Reshaping a helical minibinder for a t-SNARE coiled-coil domain

The target is a t-SNARE coiled-coil homology domain-containing protein from Streptomycetaceae, possibly just one domain of it. Its site is a long, mostly helical surface that mixes nonpolar and charged side chains. Nothing here has been measured: structures and binding effects all come from a model.

Target sequence: MSEDSTDESPGLADAQDVLDRIEALAVRQRQQVEQSRTQMLAKLSRVQDDQSALLGRHSEMLTQQGEMLTEILTILRGTNPAG

The 94-residue binder has two helices joined by a loop and starts as: NEIIEEQIEFIEENIEKIKRKIKLLFKLFKFVKKAPGGNGKKAKKLIRRIIKLLKFVIEQLKELEQMRTLLKQFLELNEEEEEKKKKKKKKKKK

In silico complex, binder last:
């Protein structure tokens, strides 16, 4: 009895099931975040283009916003080394 | 601007989901250590998986917090420029 066969006890089986569920949720969540980041980068690029088109009028503030958007886009790309 | 605010809300929701997963993983770690056979091979494999998953979700949390900070800084700049441009009475959001 010194070697315990409880390695396959119901408690450890339940823990494995819970861990599998948490892992699946975490992987799905990462995918959703990556997809949202890609969509946001596309939307910000369109906003930057629109601000550039409006630049000919009252655009010192728009230029600052465009520069900040560019910096944000750069950081978002840097946080995803696989991209 | 609505794009950025919408993304901040999405990030905040996902930050909370990750914090719940971290809390659950700590509880699961304690459960595995207290379970019968907690020093056995299966328990050690489960603990290693828990630690690996913790590292995975904590890295994601750090990335989300960085994005949230940058997006909020961008919104603050927009508010400062609007305030400077208008000079109207104090706006208050209730």
């Amino acid at each position: 009895m010194s070697e315990d066969s409880t390695d396959e006890s119901p408690g450890l089986a339940d823990a494995q099931d819970v861990l599998d569920r948490i892992e699946a949720l975490a992987v799905r969540q990462r995918q959703q975040v990556e997809q949202s980041r890609t969509q946001m980068l596309a939307k910000l690029s369109r906003v930057q283009d629109d601000q550039s088109a409006l630049l000919g009028r009252h655009s010192e503030m728009l230029t600052q916003q465009g520069e900040m958007l560019t910096e944000i886009l750069t950081i978002l790309r840097g946080t995803n080394p696989a991209g | 601007n609505e794009i950025i605010e919408e993304q901040i809300e999405f990030i905040e929701e996902n930050i909370e989901k990750i914090k719940r997963k971290i809390k659950l993983l700590f509880k699961l770690f304690k459960f595995v250590k207290k379970a019968p056979g907690g020093n056995g091979k299966k328990a050690k494999k489960l603990i290693r998986r828990i630690i690996k998953l913790l590292k995975f979700v904590i890295e994601q949390l750090k990335e989300l917090e960085q994005m949230r900070t940058l997006l909020k800084q961008f919104l603050e700049l927009n508010e400062e420029e609007e305030e400077k441009k208008k000079k109207k009475k104090k706006k208050k959001k209730k």

Each mutant is compared with the parent sequence, the best design so far.

What happens when the binder's phenylalanine 10 goes to isoleucine, alanine 43 to isoleucine and arginine 49 to glutamate? Predicted binding is sharply reduced, and the model cannot place the binder reliably. In the parent, Phe10 rests on target Val33 and Ser36, Ala43 meets Leu12, and Arg49 forms salt bridges with Asp20 and Glu23. Glutamate would plausibly repel those acids, though the charge reversal is not tested alone.

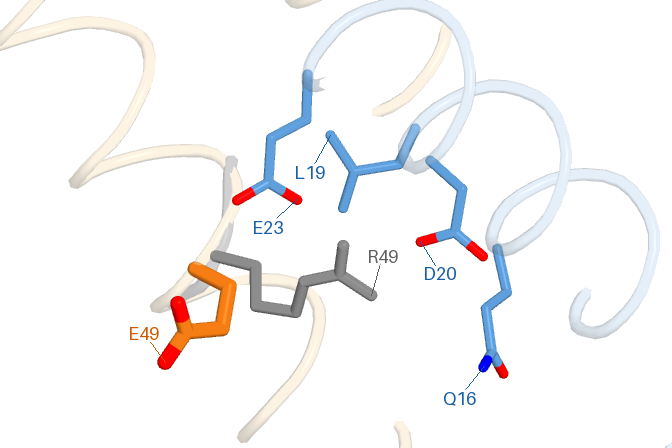
Arginine 49 to glutamate, overlaid on the parent pose near target Asp20 and Glu23, with the old side chain gray, the new orange and target residues blue. Throughout, dashed lines are the polar contacts of just the one model drawn; the description keeps to bonds found in a majority of the models.

How about phenylalanine 10 to methionine, phenylalanine 31 to glutamate and leucine 70 to isoleucine? Predicted binding is essentially unchanged. Met10 keeps target Ser36 but loses Val33, Glu31 gives up the ring's contacts with Gly11 and Ala15, and position 70 has little contact either way. Neither phenylalanine appears indispensable.

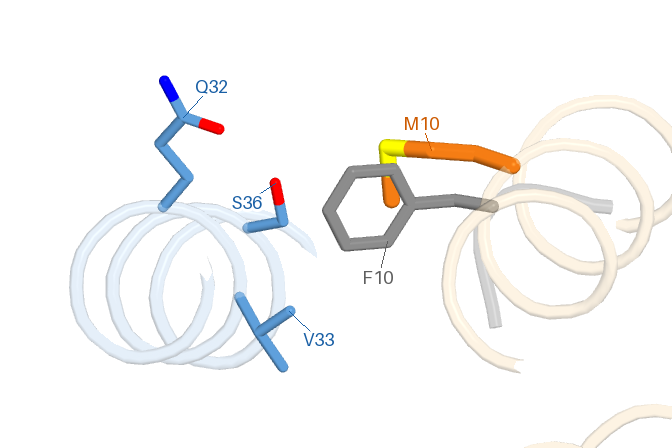
Phenylalanine 10 to methionine, beside target Gln32, Val33 and Ser36.

What follows from isoleucine 4 to phenylalanine, asparagine 14 to glutamine and lysine 42 to arginine? Predicted affinity increases, and this mutant becomes the parent. On the first helix, Phe4 reaches target Leu44, a nonpolar contact that isoleucine lacked, while Gln14 preserves hydrogen bonding to Gln29. On the second, Arg42 trades lysine's contact with Leu12 for one with Glu8 and hydrogen-bonds to Gln16. Either the ring or the new bond could contribute.

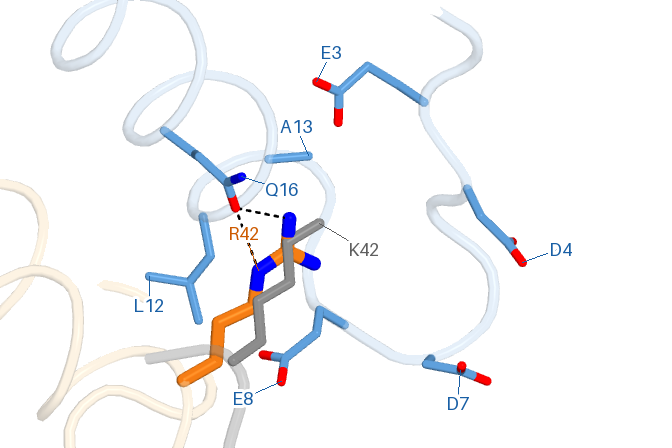
Lysine 42 to arginine, with target Glu8, Leu12 and Gln16.

Where do alanine 35 to aspartate, proline 36 to glutamate and leucine 53 to phenylalanine lead? They bring a large predicted loss. In the loop, Asp35 sets a charge against the target's nonpolar Leu12, and Glu36 loses proline's faint contacts. Phe53 keeps target Glu23 but shifts from Ile22 to Ala26, which the binder's Phe56 no longer touches. Crowding or a disturbed loop may be responsible.

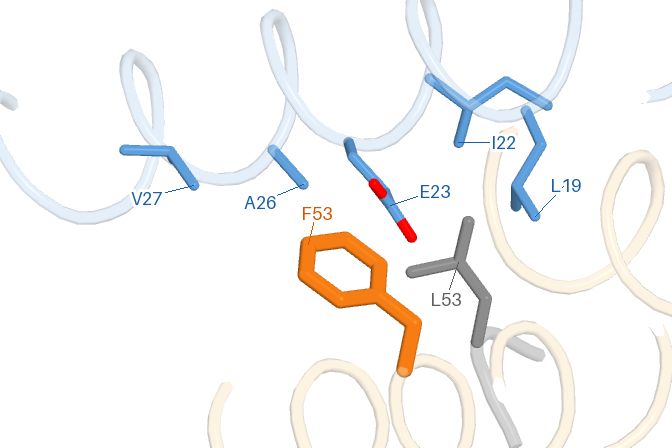
Leucine 53 to phenylalanine, near target Ile22, Glu23 and Ala26.

What comes of leucine 25 to arginine, phenylalanine 56 to leucine and glutamine 60 to asparagine? Predicted affinity is far lower, with no dependable placement. The parent's Leu25 lies against target Ile22, Phe56 covers Ala26 and Arg30, and Gln60 also meets Arg30. Burying a charge beside Ile22 could be costly, as could shortening both partners of Arg30.

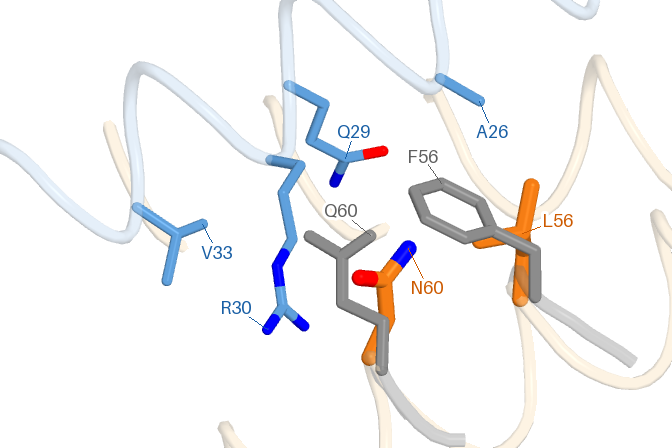
Glutamine 60 to asparagine and phenylalanine 56 to leucine, overlaid on the parent pose near target Ala26, Gln29 and Arg30.

And phenylalanine 10 to tryptophan, isoleucine 18 to alanine and asparagine 78 to glutamine? Predicted binding is improved, so all three carry forward. The larger Trp10 ring adds target Gln32 to Val33 and Ser36. Ala18 largely withdraws from Gln29, which gains a hydrogen bond from the binder's Gln60, and Gln78 grazes Val47. Broader ring coverage is a plausible benefit, but the changes cannot be credited separately.

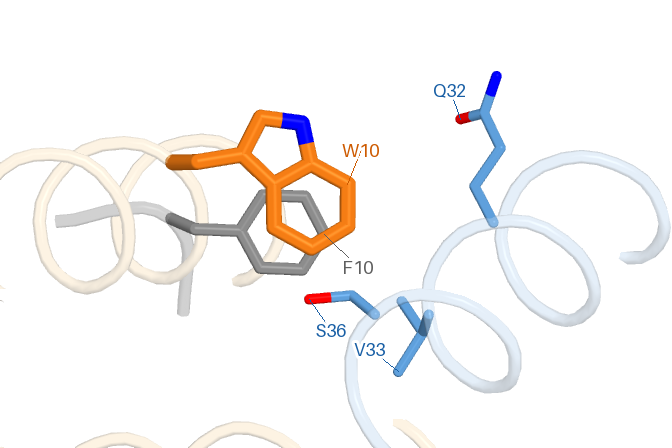
Phenylalanine 10 to tryptophan, beside target Gln32, Val33 and Ser36.

What does alanine 35 to histidine do? Predicted affinity holds steady, and the parent stays. Where alanine only brushed target Leu12, histidine rests on it and hydrogen-bonds to Ser9. However, the binder's Ala43 loses Leu12 and Gln60 loses Gln29, perhaps offsetting the additions.

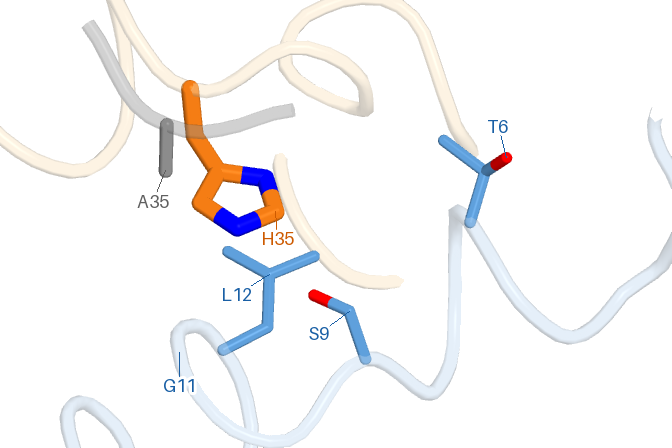
Alanine 35 to histidine, near target Ser9 and Leu12.

What is the effect of leucine 53 to alanine? Predicted binding is about the same. Leucine lay against target Ile22 and Glu23, whereas alanine scarcely reaches Glu23. The binder's Phe56 picks up Val27, which may compensate. Bulk at position 53 seems unnecessary.

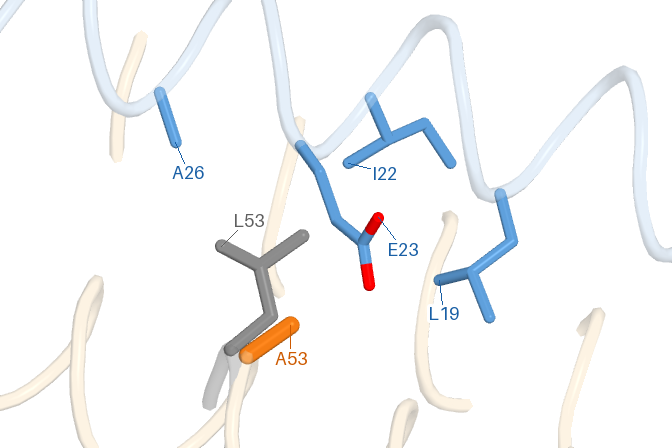
Leucine 53 to alanine, near target Ile22 and Glu23.

How does glutamate 59 to aspartate compare? There is no clear predicted gain or loss. Neither acid touches the target consistently, and although the binder's Gln60 lets go of target Gln29, that makes little apparent difference.

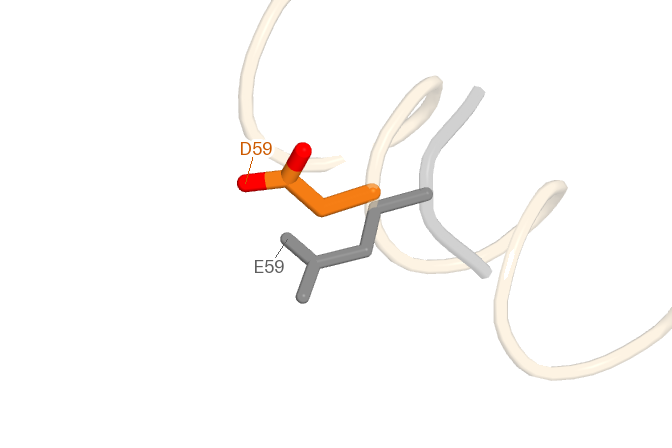
Glutamate 59 to aspartate, with no target residue close enough to draw.

What about glutamine 60 to threonine? Predicted affinity is higher, and this single change joins the parent sequence. Glutamine hydrogen-bonded to target Gln29 and the backbone of Arg30; threonine still touches Gln29 and bonds to Arg30. Its neighbors rearrange: the binder's Phe56 gains Val27 and a backbone hydrogen bond to Arg30, while Glu59 replaces Glu63 as that arginine's salt-bridge partner. The compact, branched alcohol may let Arg30 settle among them. Shortness alone may not suffice, since asparagine here accompanied a large predicted loss, albeit with other changes.

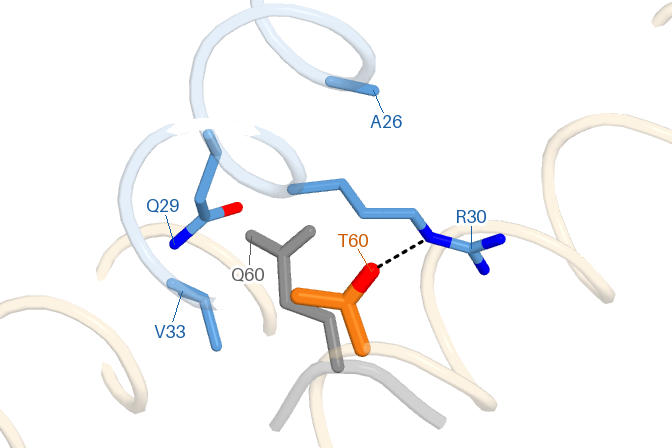
Glutamine 60 to threonine, with target Gln29, Arg30 and Val33.

How does lysine 17 to phenylalanine fare? Predicted binding is effectively unchanged. Both side chains merely skim target Gln29, so the ring apparently finds little to cover.

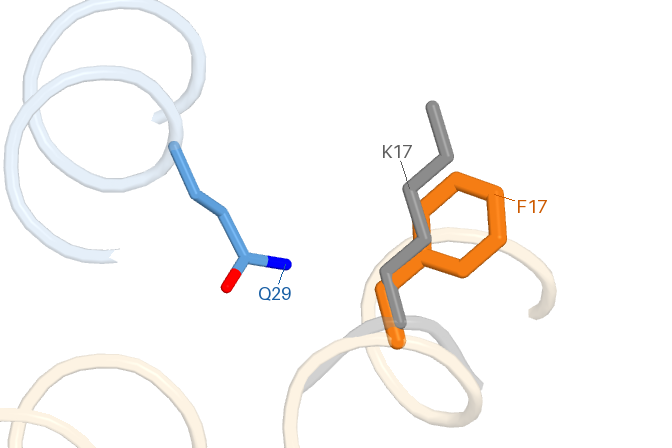
Lysine 17 to phenylalanine, near target Gln29.

What results from tryptophan 10 to aspartate, phenylalanine 31 to histidine and alanine 35 to threonine? Predicted affinity decreases steeply, and the binder's position becomes uncertain. The parent's Trp10 covers target Gln32, Val33 and Ser36, Phe31 meets Gly11 and Ala15, and Ala35 brushes Leu12. Since positions 31 and 35 have tolerated polar replacements, the small, charged Asp10 is the leading suspect, though unproven.

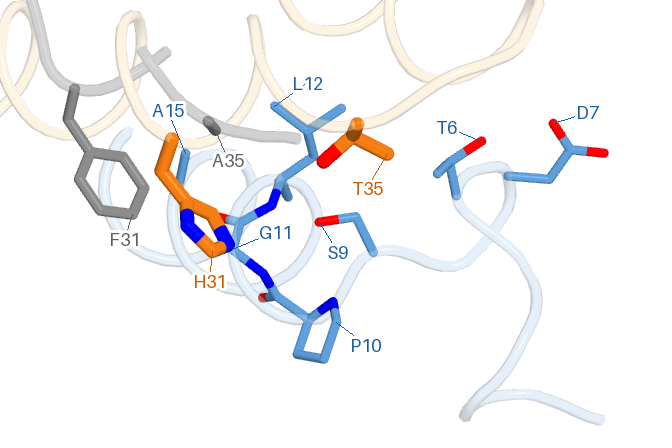
Phenylalanine 31 to histidine and alanine 35 to threonine, overlaid on the parent pose near target Gly11, Leu12 and Ala15.

What happens with glutamate 81 to leucine? The predicted loss is large, and no trustworthy complex emerges. Glu81, far along the second helix, has no lasting contact with the target, so the contacts do not explain this result.

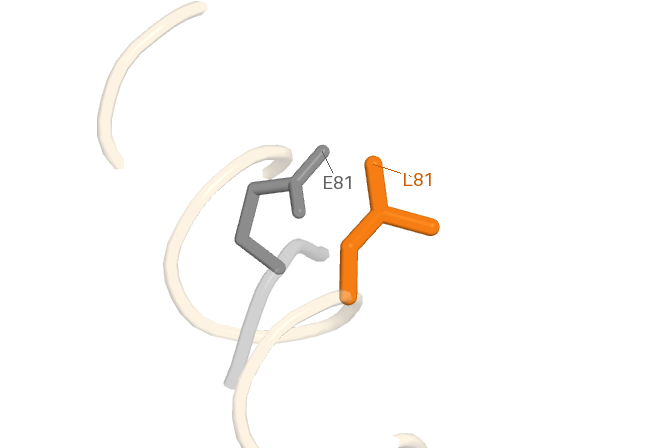
Glutamate 81 to leucine, overlaid on the parent pose, with no target residue close enough to draw.

How do leucine 46 to isoleucine, phenylalanine 56 to tyrosine and glutamate 63 to methionine compare? Predicted affinity stays level. Ile46 keeps target Leu12 but loses Gln16, and Tyr56 reproduces phenylalanine's contacts. Met63 lies across Arg30, Val33, Glu34 and Arg37, removing both a salt bridge to Arg37 and a like-charge approach to Glu34. Those effects may cancel.

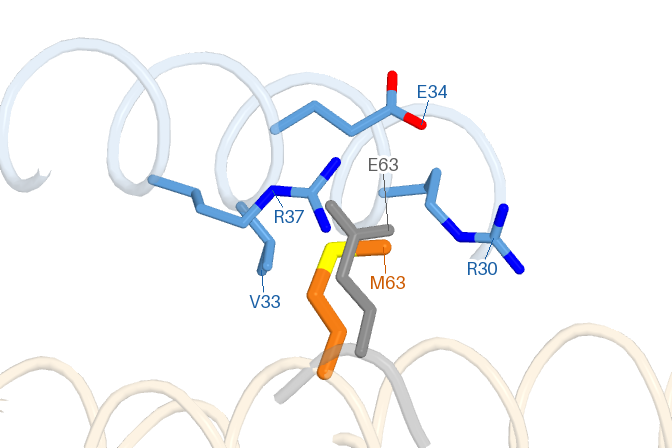
Glutamate 63 to methionine, among target Arg30, Val33, Glu34 and Arg37.

And lysine 21 to leucine, glutamate 59 to aspartate and glutamate 63 to isoleucine? Predicted binding is unchanged overall. Leu21 retains target Leu25 and Ala26 but loses Ile22 and the hydrogen bond to Gln29. Asp59 keeps the salt bridge to Arg30, while Ile63 touches Arg30 and Val33 and gives up Arg37. Nonpolar contact seems an acceptable substitute at positions 21 and 63.

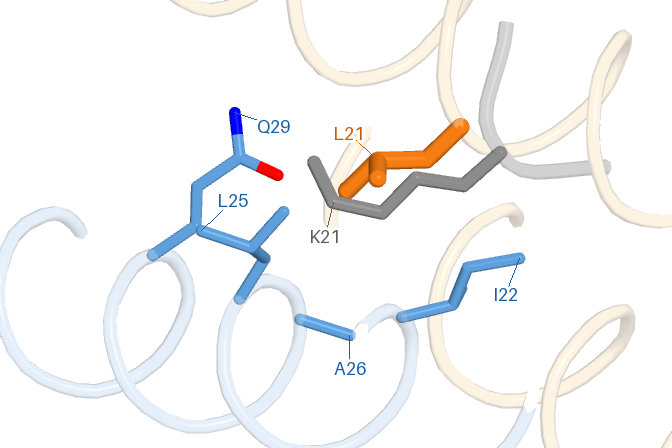
Lysine 21 to leucine, near target Ile22, Leu25, Ala26 and Gln29.

What does glutamate 59 to aspartate do alone, now that Thr60 is present? Predicted affinity is about the same. The shorter acid hardly reaches target Arg30 here, suggesting that glutamate's salt bridge is not by itself behind the predicted gain from Thr60.

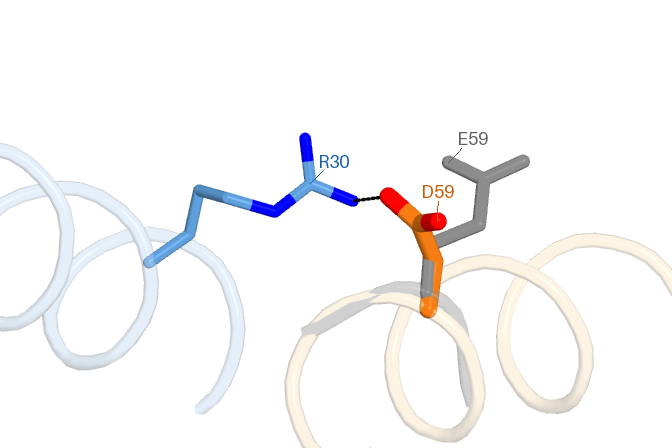
Glutamate 59 to aspartate, beside target Arg30.

The best design is therefore the mutant that introduced Thr60, which also carries Phe4, Trp10, Gln14, Ala18, Arg42 and Gln78. Its predicted affinity is far higher than the starting design's, and its interface is modelled with confidence.

Final sequence: NEIFEEQIEWIEEQIEKAKRKIKLLFKLFKFVKKAPGGNGKRAKKLIRRIIKLLKFVIETLKELEQMRTLLKQFLELQEEEEEKKKKKKKKKKK

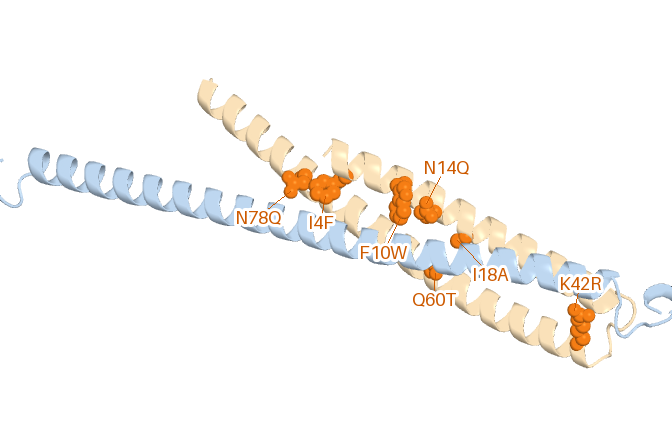
The final complex, with the target pale blue, the binder pale orange and side chains that differ from the start as orange spheres.

The predictions favor two helices laying nonpolar side chains along the target. The binder's Leu25, Leu28, Leu46 and Ile50 line the stretch from target Leu12 to Ile22, while Phe4, Met67, Leu70, Leu71 and Phe74 cover Met40 to Val47. Between them, the model favors a large nonpolar residue at binder position 10, best represented by tryptophan, over target Val33 and Ser36. Around target Arg30 it favors an aromatic ring at 56 and threonine at 60, the only change to give a predicted gain alone. The binder's Gln14, Arg42 and Arg49 supply polar partners for target Gln29, Gln16 and the Asp20–Glu23 pair, respectively.

Binder positions 17, 21, 31, 59 and 63 allow some variety, and 53 can shrink. The predictions discourage leucine at 81 and, less certainly because they come only in combinations, acids at 10 or 49, arginine at 25, and an acidic loop paired with phenylalanine at 53.